User: The target is a bacterial Tox-PL-2 domain-containing protein: MTSANLHCQLSAIAKQFQIFECVPCAIALRQFLIEQRVFGKQISLFTGSIEDPFCNIYHERLQQNISVNGRHEAISVEIDGQELIFDNIHPEGISKVDWIDNLYCPAQDLGGSFQITETAF

The starting nanobody, numbered sequentially like the target, is: QGQLVESGGGLVQPGGSLRLSCADAGSFSGAFLVGWYRQAPGKERELVARINLGGSTEYADFVKGRFTISRDNAKSTLYLQMNSLKPEDTAMYYCAKKVPLGFRYVERYWGQGTRVTVSA

Computed backbone of the complex, before any changes:
């Protein structure tokens, strides 16, 4: 499978999911990559607390919350030597640092950051 | 709040160095994250480097150890040391700060930018 074809198919899958559907989006993307025998990682963000207001993940570009339970899921895959993140919010893929840069949680006001867990598959 | 003013840009040959500075009249008051971004003609603005309240730094992958962000709290100044510059680093460089609104959302404030040209 060519890199352009892989990118296109990941985008098509991710576009099927709406805001607040990050888990089913990640599952669909991961299943596709496993079927294509392509290495990837599931990326899990946690704000550190499920308590309001620390359970909110705000997306700056969308100007709204994309999570209200402190958690968000995405898929990382390397395409043409670049790590790209795909989720229900960024179906066209985005660099990891820009992906985090679009997100805000209140823990950051206190000097914290997102807790990030990566699981290879 | 405050005005962000970048300086230190210019024309430099490949392999050269520049140090960018960003001063904030508001002393970065209320900001939990400050950073450098760049925008080349015809391209989207992208993160270069950022630093949080605790001093934790993050860099874009294209930096590959060539740039260093730092902050002088006493002078209310943010710096970007840029070494081993390449033509692809040519862009307008912007300073930005993020200020929270009531633990619900954030506003981002931008400087006017300073131009960096790396020309063979």
């Amino acid at each position: 499978m060519t890199s352009a074809n892989l990118h296109c198919q990941l985008s098509a899958i991710a576009k099927q999911f709406q805001i607040f559907e990050c888990v089913p989006c990640a599952i669909a993307l991961r299943q596709f990559l496993i079927e294509q025998r392509v290495f990837g990682k599931q990326i899990s963000l946690f704000t550190g607390s499920i308590e309001d207001p620390f359970c909110n993940i705000y997306h700056e570009r969308l100007q709204q919350n994309i999570s209200v339970n402190g958690r968000h899921e995405a898929i990382s895959v390397e395409i043409d030597g670049q790590e790209l993140i795909f989720d229900n919010i960024h179906p066209e893929g985005i660099s990891k640092v820009d992906w985090i840069d679009n997100l805000y949680c209140p823990a950051q006001d206190l000097g914290g950051s997102f807790q990030i867990t990566e699981t290879a598959f | 709040q405050g005005q962000l003013v970048e300086s230190g840009g210019g024309l430099v040959q490949p392999g050269g160095s520049l140090r960018l500075s960003c001063a904030d009249a508001g002393s970065f008051s209320g900001a939990f994250l400050v950073g450098w971004y760049r925008q080349a003609p015809g391209k989207e603005r992208e993160l270069v480097a950022r630093i949080n309240l605790g001093g934790s730094t993050e860099y874009a992958d294209f930096v590959k150890g060539r740039f260093t962000i730092s902050r002088d709290n006493a002078k209310s100044t943010l710096y970007l040391q840029m070494n081993s510059l390449k033509p692809e680093d040519t862009a307008m460089y912007y300073c930005a700060k993020k200020v929270p609104l009531g633990f619900r959302y954030v506003e981002r404030y931008w400087g006017q930018g300073t131009r960096v040209t790396v020309s063979a």

All structures and outcomes here are computed predictions and may not reflect real binding.

The first trial is Y59R, at a CDR2 tyrosine that only grazes target V97. Is binding preserved, improved, or reduced?

Model: Preserved, by prediction. Arginine also just brushes V97, so the position probably contributes little. The starting design remains the parent, the best design so far.

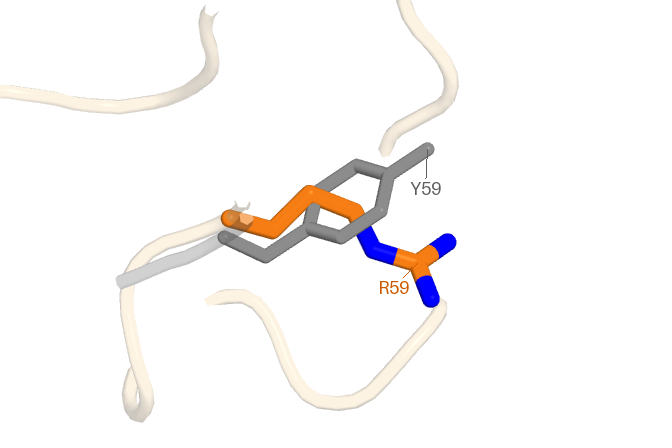
Y59R, with the old side chain gray and the new one orange; target residues, blue elsewhere, are too distant to appear. Throughout, dashed lines are the polar contacts of just the one model drawn; only those that persist from model to model count as bonds in the text.

User: Next is R50N+P100L+R104M. Binder R50 rests against target I100 and forms a salt bridge with D101, P100 contacts target Y104 and D109, and R104 pairs with target D52. Which way does affinity shift?

Model: Downward; predicted affinity drops sharply. The variant has no reliable placement on the target. Removing both positive charges may cost their salt bridges, but no substitution can be blamed individually.

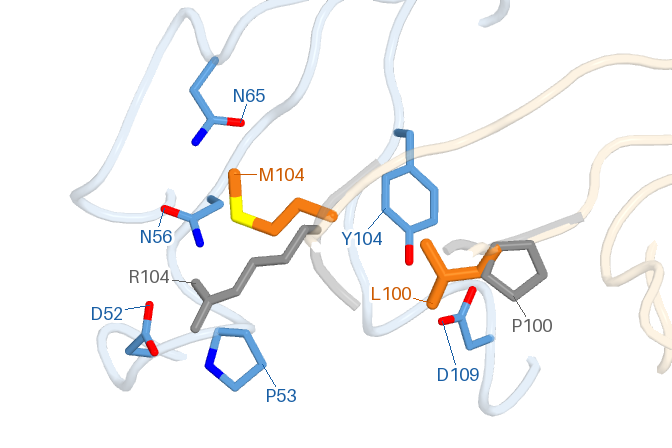
R104M and P100L overlaid on the parent's pose, with target D52, Y104 and D109.

User: In CDR3, R108 forms salt bridges with target E60 and D101 and hydrogen-bonds to the D101 backbone. Does R108A retain less affinity than the parent?

Model: Yes, it is predicted to retain far less. No dependable complex emerges. Alanine has neither the charge nor the reach for those interactions, suggesting that this arginine is an anchor.

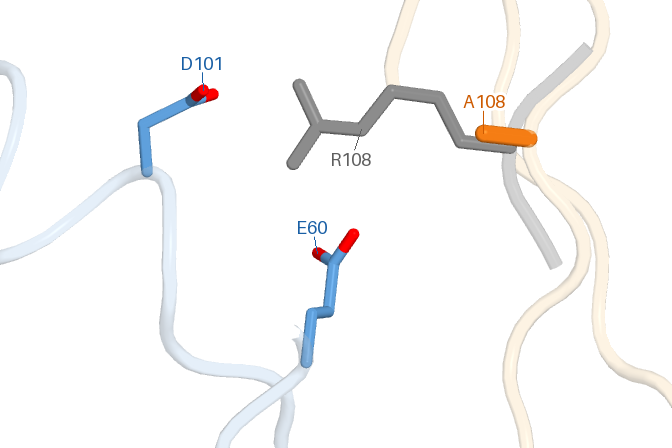
R108A overlaid on the parent's pose, with target E60 and D101.

User: Binder N52 skims target G111 and G112, R104 pairs with target D52, and Y105 lies against target Y58. Is binding lost with N52R+R104G+Y105W?

Model: Yes, modelled binding declines steeply. The placement is too uncertain to read contacts from. Added bulk, the missing salt bridge or a looser CDR3 could each contribute.

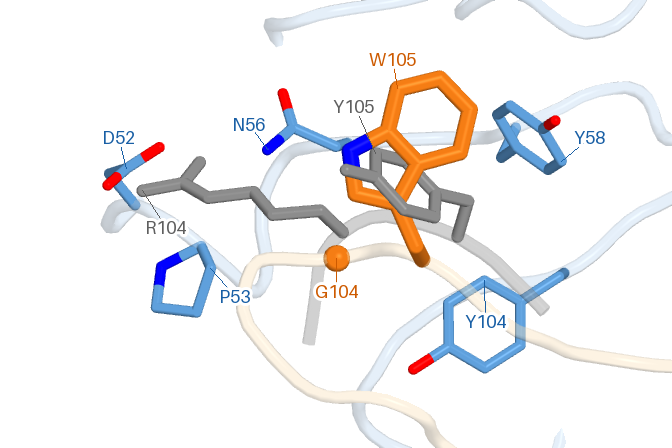
R104G and Y105W overlaid on the parent's pose, with target D52, Y58 and Y104.

User: Judge F32H+P100H+V106R. F32 in CDR1 contacts target Y104, Q108 and D109; P100 meets target Y104 and D109; V106 nestles against target Y58, E60 and Y104. Does binding drop?

Model: Yes, it drops heavily in the prediction, with no settled pose. Three nonpolar side chains around target Y104 become polar or charged, which plausibly spoils the packing around that ring.

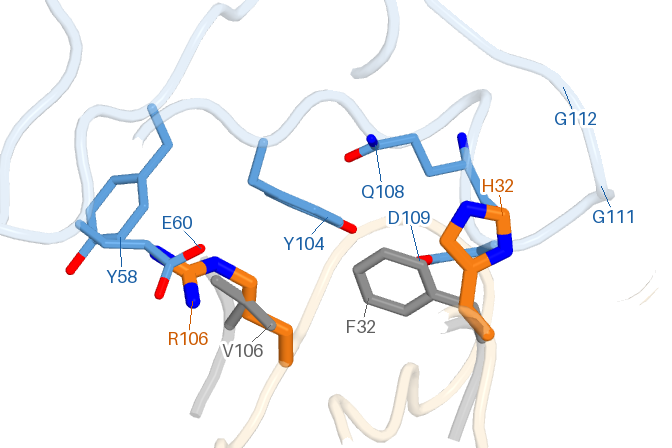
V106R and F32H overlaid on the parent's pose, with target Y58, E60, Y104 and Q108.

User: Y105G removes the CDR3 ring lying against target Y58. Does it improve binding, or is it a liability?

Model: It improves predicted binding, and this variant becomes the parent. Glycine makes only glancing contact with target Y58 and Y104, and binder P100 no longer rests on target Y104. These contacts don't explain the gain; perhaps glycine lets the loop sit with less strain.

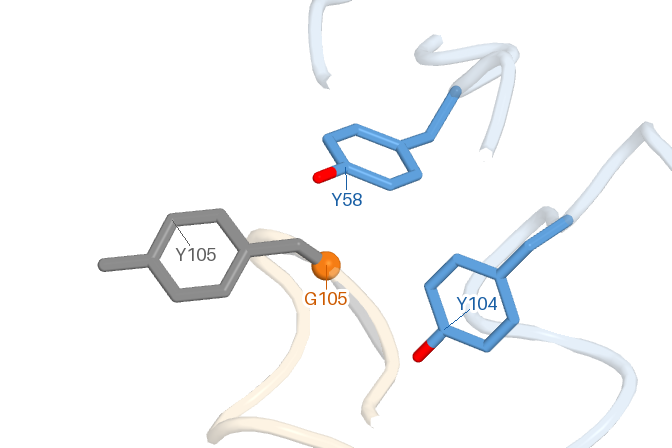
Y105G, with target Y58 and Y104.

User: Binder L33 hardly reaches target D101, P100 contacts target D109, and V106 meets target Y58, E60 and Y104. Is binding preserved, improved, or reduced following L33M+P100S+V106P?

Model: Improved, as computed, so all three carry forward. S100 hydrogen-bonds to target Y104 and D109, P106 keeps valine's partners, and M33 stays marginal. Binder L53 gains contact with target D109, while F103 leaves target P53, P106 and D109. The serine's hydrogen bonds and a proline-stiffened loop may both help, though their effects aren't separated.

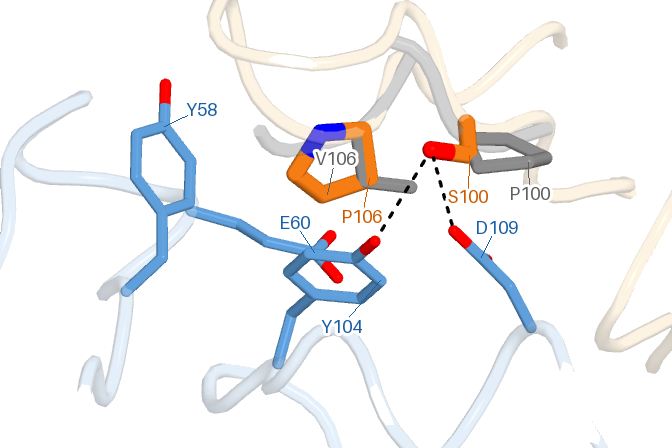
V106P and P100S, with target Y58, E60, Y104 and D109.

User: G54 in CDR2 has no consistent target contact, and binder R104 now only brushes target Y58. In which direction does G54R+R104M shift affinity?

Model: Upward; affinity is expected to rise, making this the new parent. R54 hydrogen-bonds to the backbone of target L110 and lies against G111. Binder N52 gains a hydrogen bond to the target G111 backbone, and L53 adds contact with target L110. M104 remains peripheral, so a better-seated CDR2 seems the likelier cause, although neither substitution is tested alone.

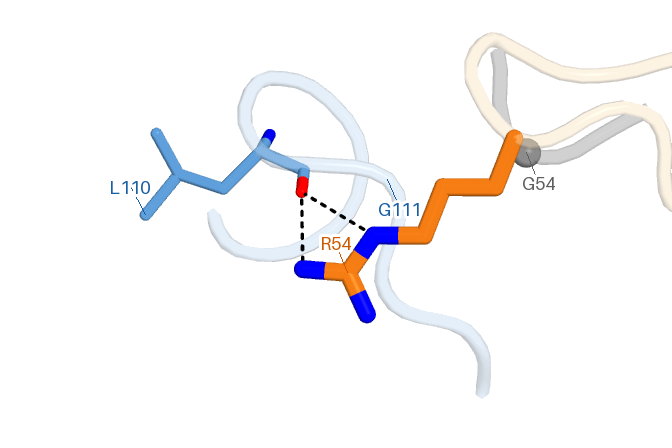
G54R, with target L110 and G111.

User: Binder P106 sits against target Y58, E60 and Y104. Does P106N retain less affinity than the parent?

Model: Yes, much less is predicted, and no trustworthy pose remains. Valine and proline both fit here, suggesting that the target's two tyrosines prefer a compact nonpolar neighbour to a polar amide.

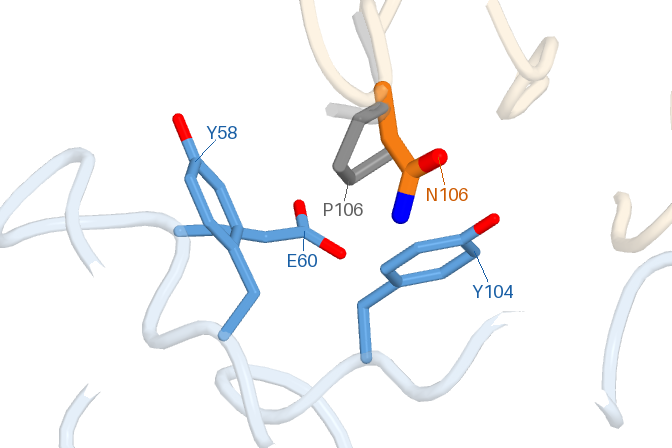
P106N overlaid on the parent's pose, with target Y58, E60 and Y104.

User: Binder L53 covers target D109, L110 and G111, while S100 hydrogen-bonds to target Y104 and D109. Is binding lost with L53N+S100D?

Model: Yes, computed binding falls a long way, and the new contacts are uncertain. Asparagine gives up leucine's hydrophobic surface, and aspartate would bring negative charge beside target D109. Either could be responsible.

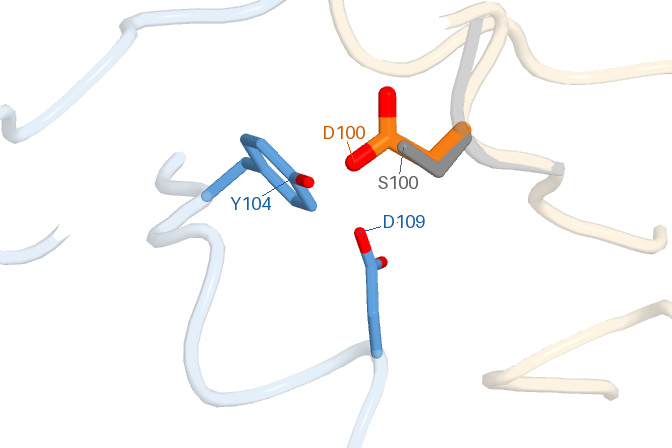
S100D overlaid on the parent's pose, with target Y104 and D109.

User: Judge F32Y+L53S+R54S. F32 leans on target Y104 and Q108, L53 covers target D109 to G111, and R54 engages target L110 and G111. Does binding drop?

Model: Yes, a large drop is predicted, with no clear docking position. The serines may be too short to maintain CDR2's contacts, and tyrosine's hydroxyl may fit poorly.

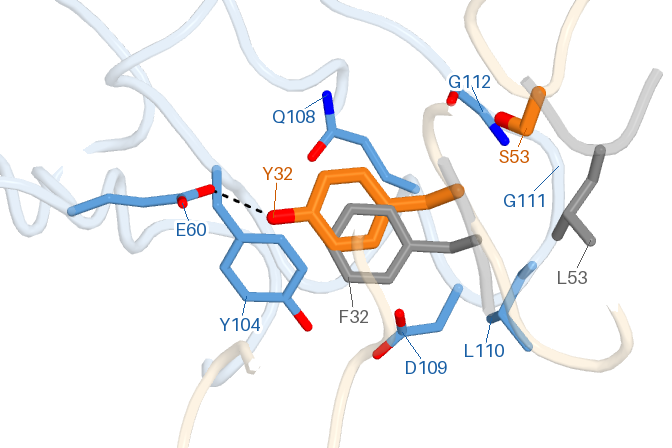
L53S and F32Y, with target Y104, Q108, D109, L110 and G111.

User: S100D alone replaces the serine bonded to target Y104 and D109. Does it improve binding, or is it a liability?

Model: It's a severe liability in the prediction. The nanobody cannot be placed reliably. Aspartate probably repels target D109 while removing a hydrogen-bond donor. This substitution could account for the L53N+S100D result by itself.

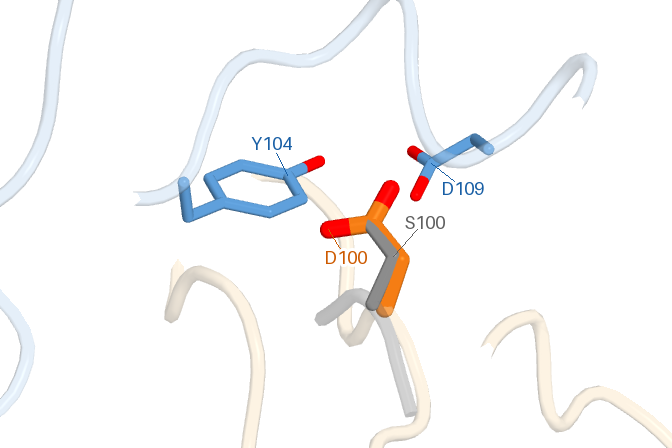
S100D overlaid on the parent's pose, beside target Y104 and D109.

User: Binder N52 and R54 hydrogen-bond to the target backbone at G111 and L110 respectively, and Y59 grazes target V97. Is binding preserved, improved, or reduced following N52Y+R54T+Y59V?

Model: Greatly reduced, as modelled. Y52 only skims target I100 and Q108, T54 still contacts target G111, and V59 stays marginal. Binder R50 shifts its packing from target D101 to I100. Both backbone hydrogen bonds disappear, a plausible cause of the decline.

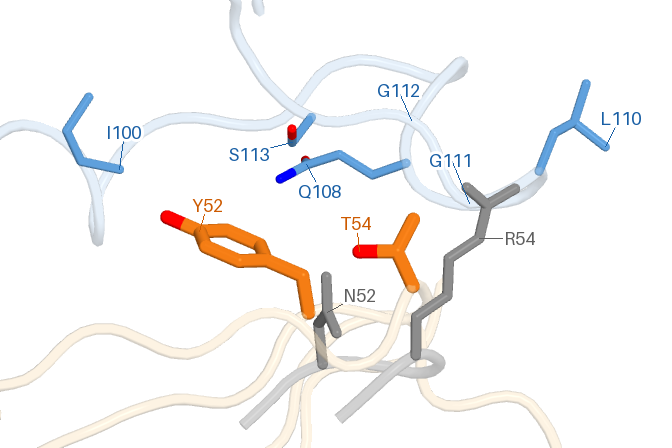
R54T and N52Y, with target I100, Q108, L110 and G111.

User: F32Y alone adds a hydroxyl to the ring against target Y104 and Q108. Which way does affinity move?

Model: Downward; expected affinity falls substantially, and no convincing pose is found. The site may lack the room or a hydrogen-bond partner for the hydroxyl. The F32Y+L53S+R54S result therefore says little about its serines.

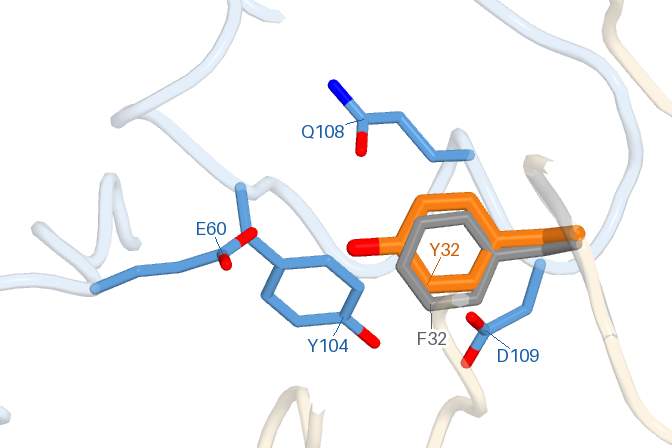
F32Y overlaid on the parent's pose, with target E60, Y104, Q108 and D109.

User: Binder F32 contacts target Y104 and Q108, R54 engages target L110 and G111, and S100 bonds to target Y104 and D109. Does F32Q+R54S+S100N retain less affinity than the parent?

Model: Yes, far less by prediction. Q32 keeps phenylalanine's partners and adds a hydrogen bond to target D109. N100 bonds to target D109 but not Y104, and S54 touches target G111 without bonding to L110. Binder N52 loses its backbone hydrogen bond, while L53 and R50 lose packing against target L110 and D101 respectively. The added bond apparently cannot offset a looser CDR2 and the missing aromatic ring.

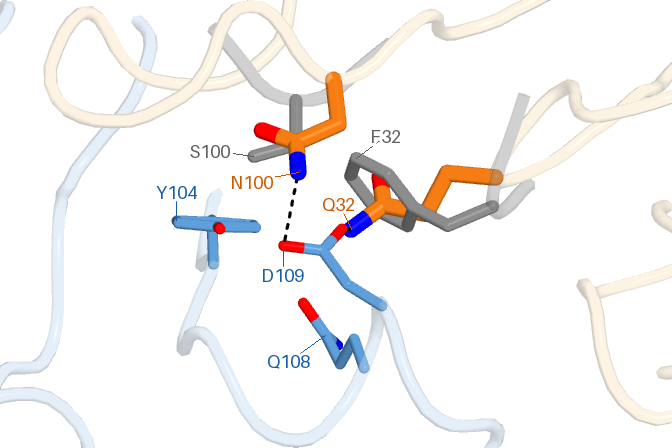
F32Q and S100N, with target Y104, Q108 and D109.

User: Which design is best overall, and what does this target want?

Model: The best carries L33M+G54R+P100S+R104M+Y105G+V106P and is predicted to bind far better than the start, with a confidently modelled interface: QGQLVESGGGLVQPGGSLRLSCADAGSFSGAFMVGWYRQAPGKERELVARINLRGSTEYADFVKGRFTISRDNAKSTLYLQMNSLKPEDTAMYYCAKKVSLGFMGPERYWGQGTRVTVSA

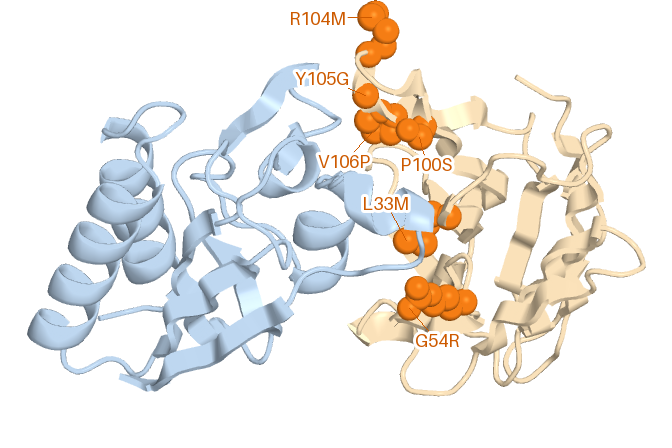
The final complex, with the target pale blue, the binder pale orange and side chains that differ from the start as orange spheres.

The predictions favor positive charge facing target E60 and D101. Binder K98 and R108 pair with both, and R50 with D101, though only R108 is tested alone. Framework Y37 hydrogen-bonds to target D101, and L47 contacts target V97, D98 and D101; neither is varied.

Around target Y104, they favor close nonpolar packing from phenylalanine at binder position 32 and proline or valine at 106. Glycine is preferred to tyrosine at 105, and a small, neutral hydrogen-bond donor appears to suit 100. Along target D109 to G111, they favor a hydrophobic L53 flanked by side chains that bond to the target backbone, as N52 and R54 do, though that evidence comes from combined substitutions.

They argue against removing binder R108, adding a hydroxyl to F32, placing a polar amide at 106, or putting negative charge at 100 beside target D109.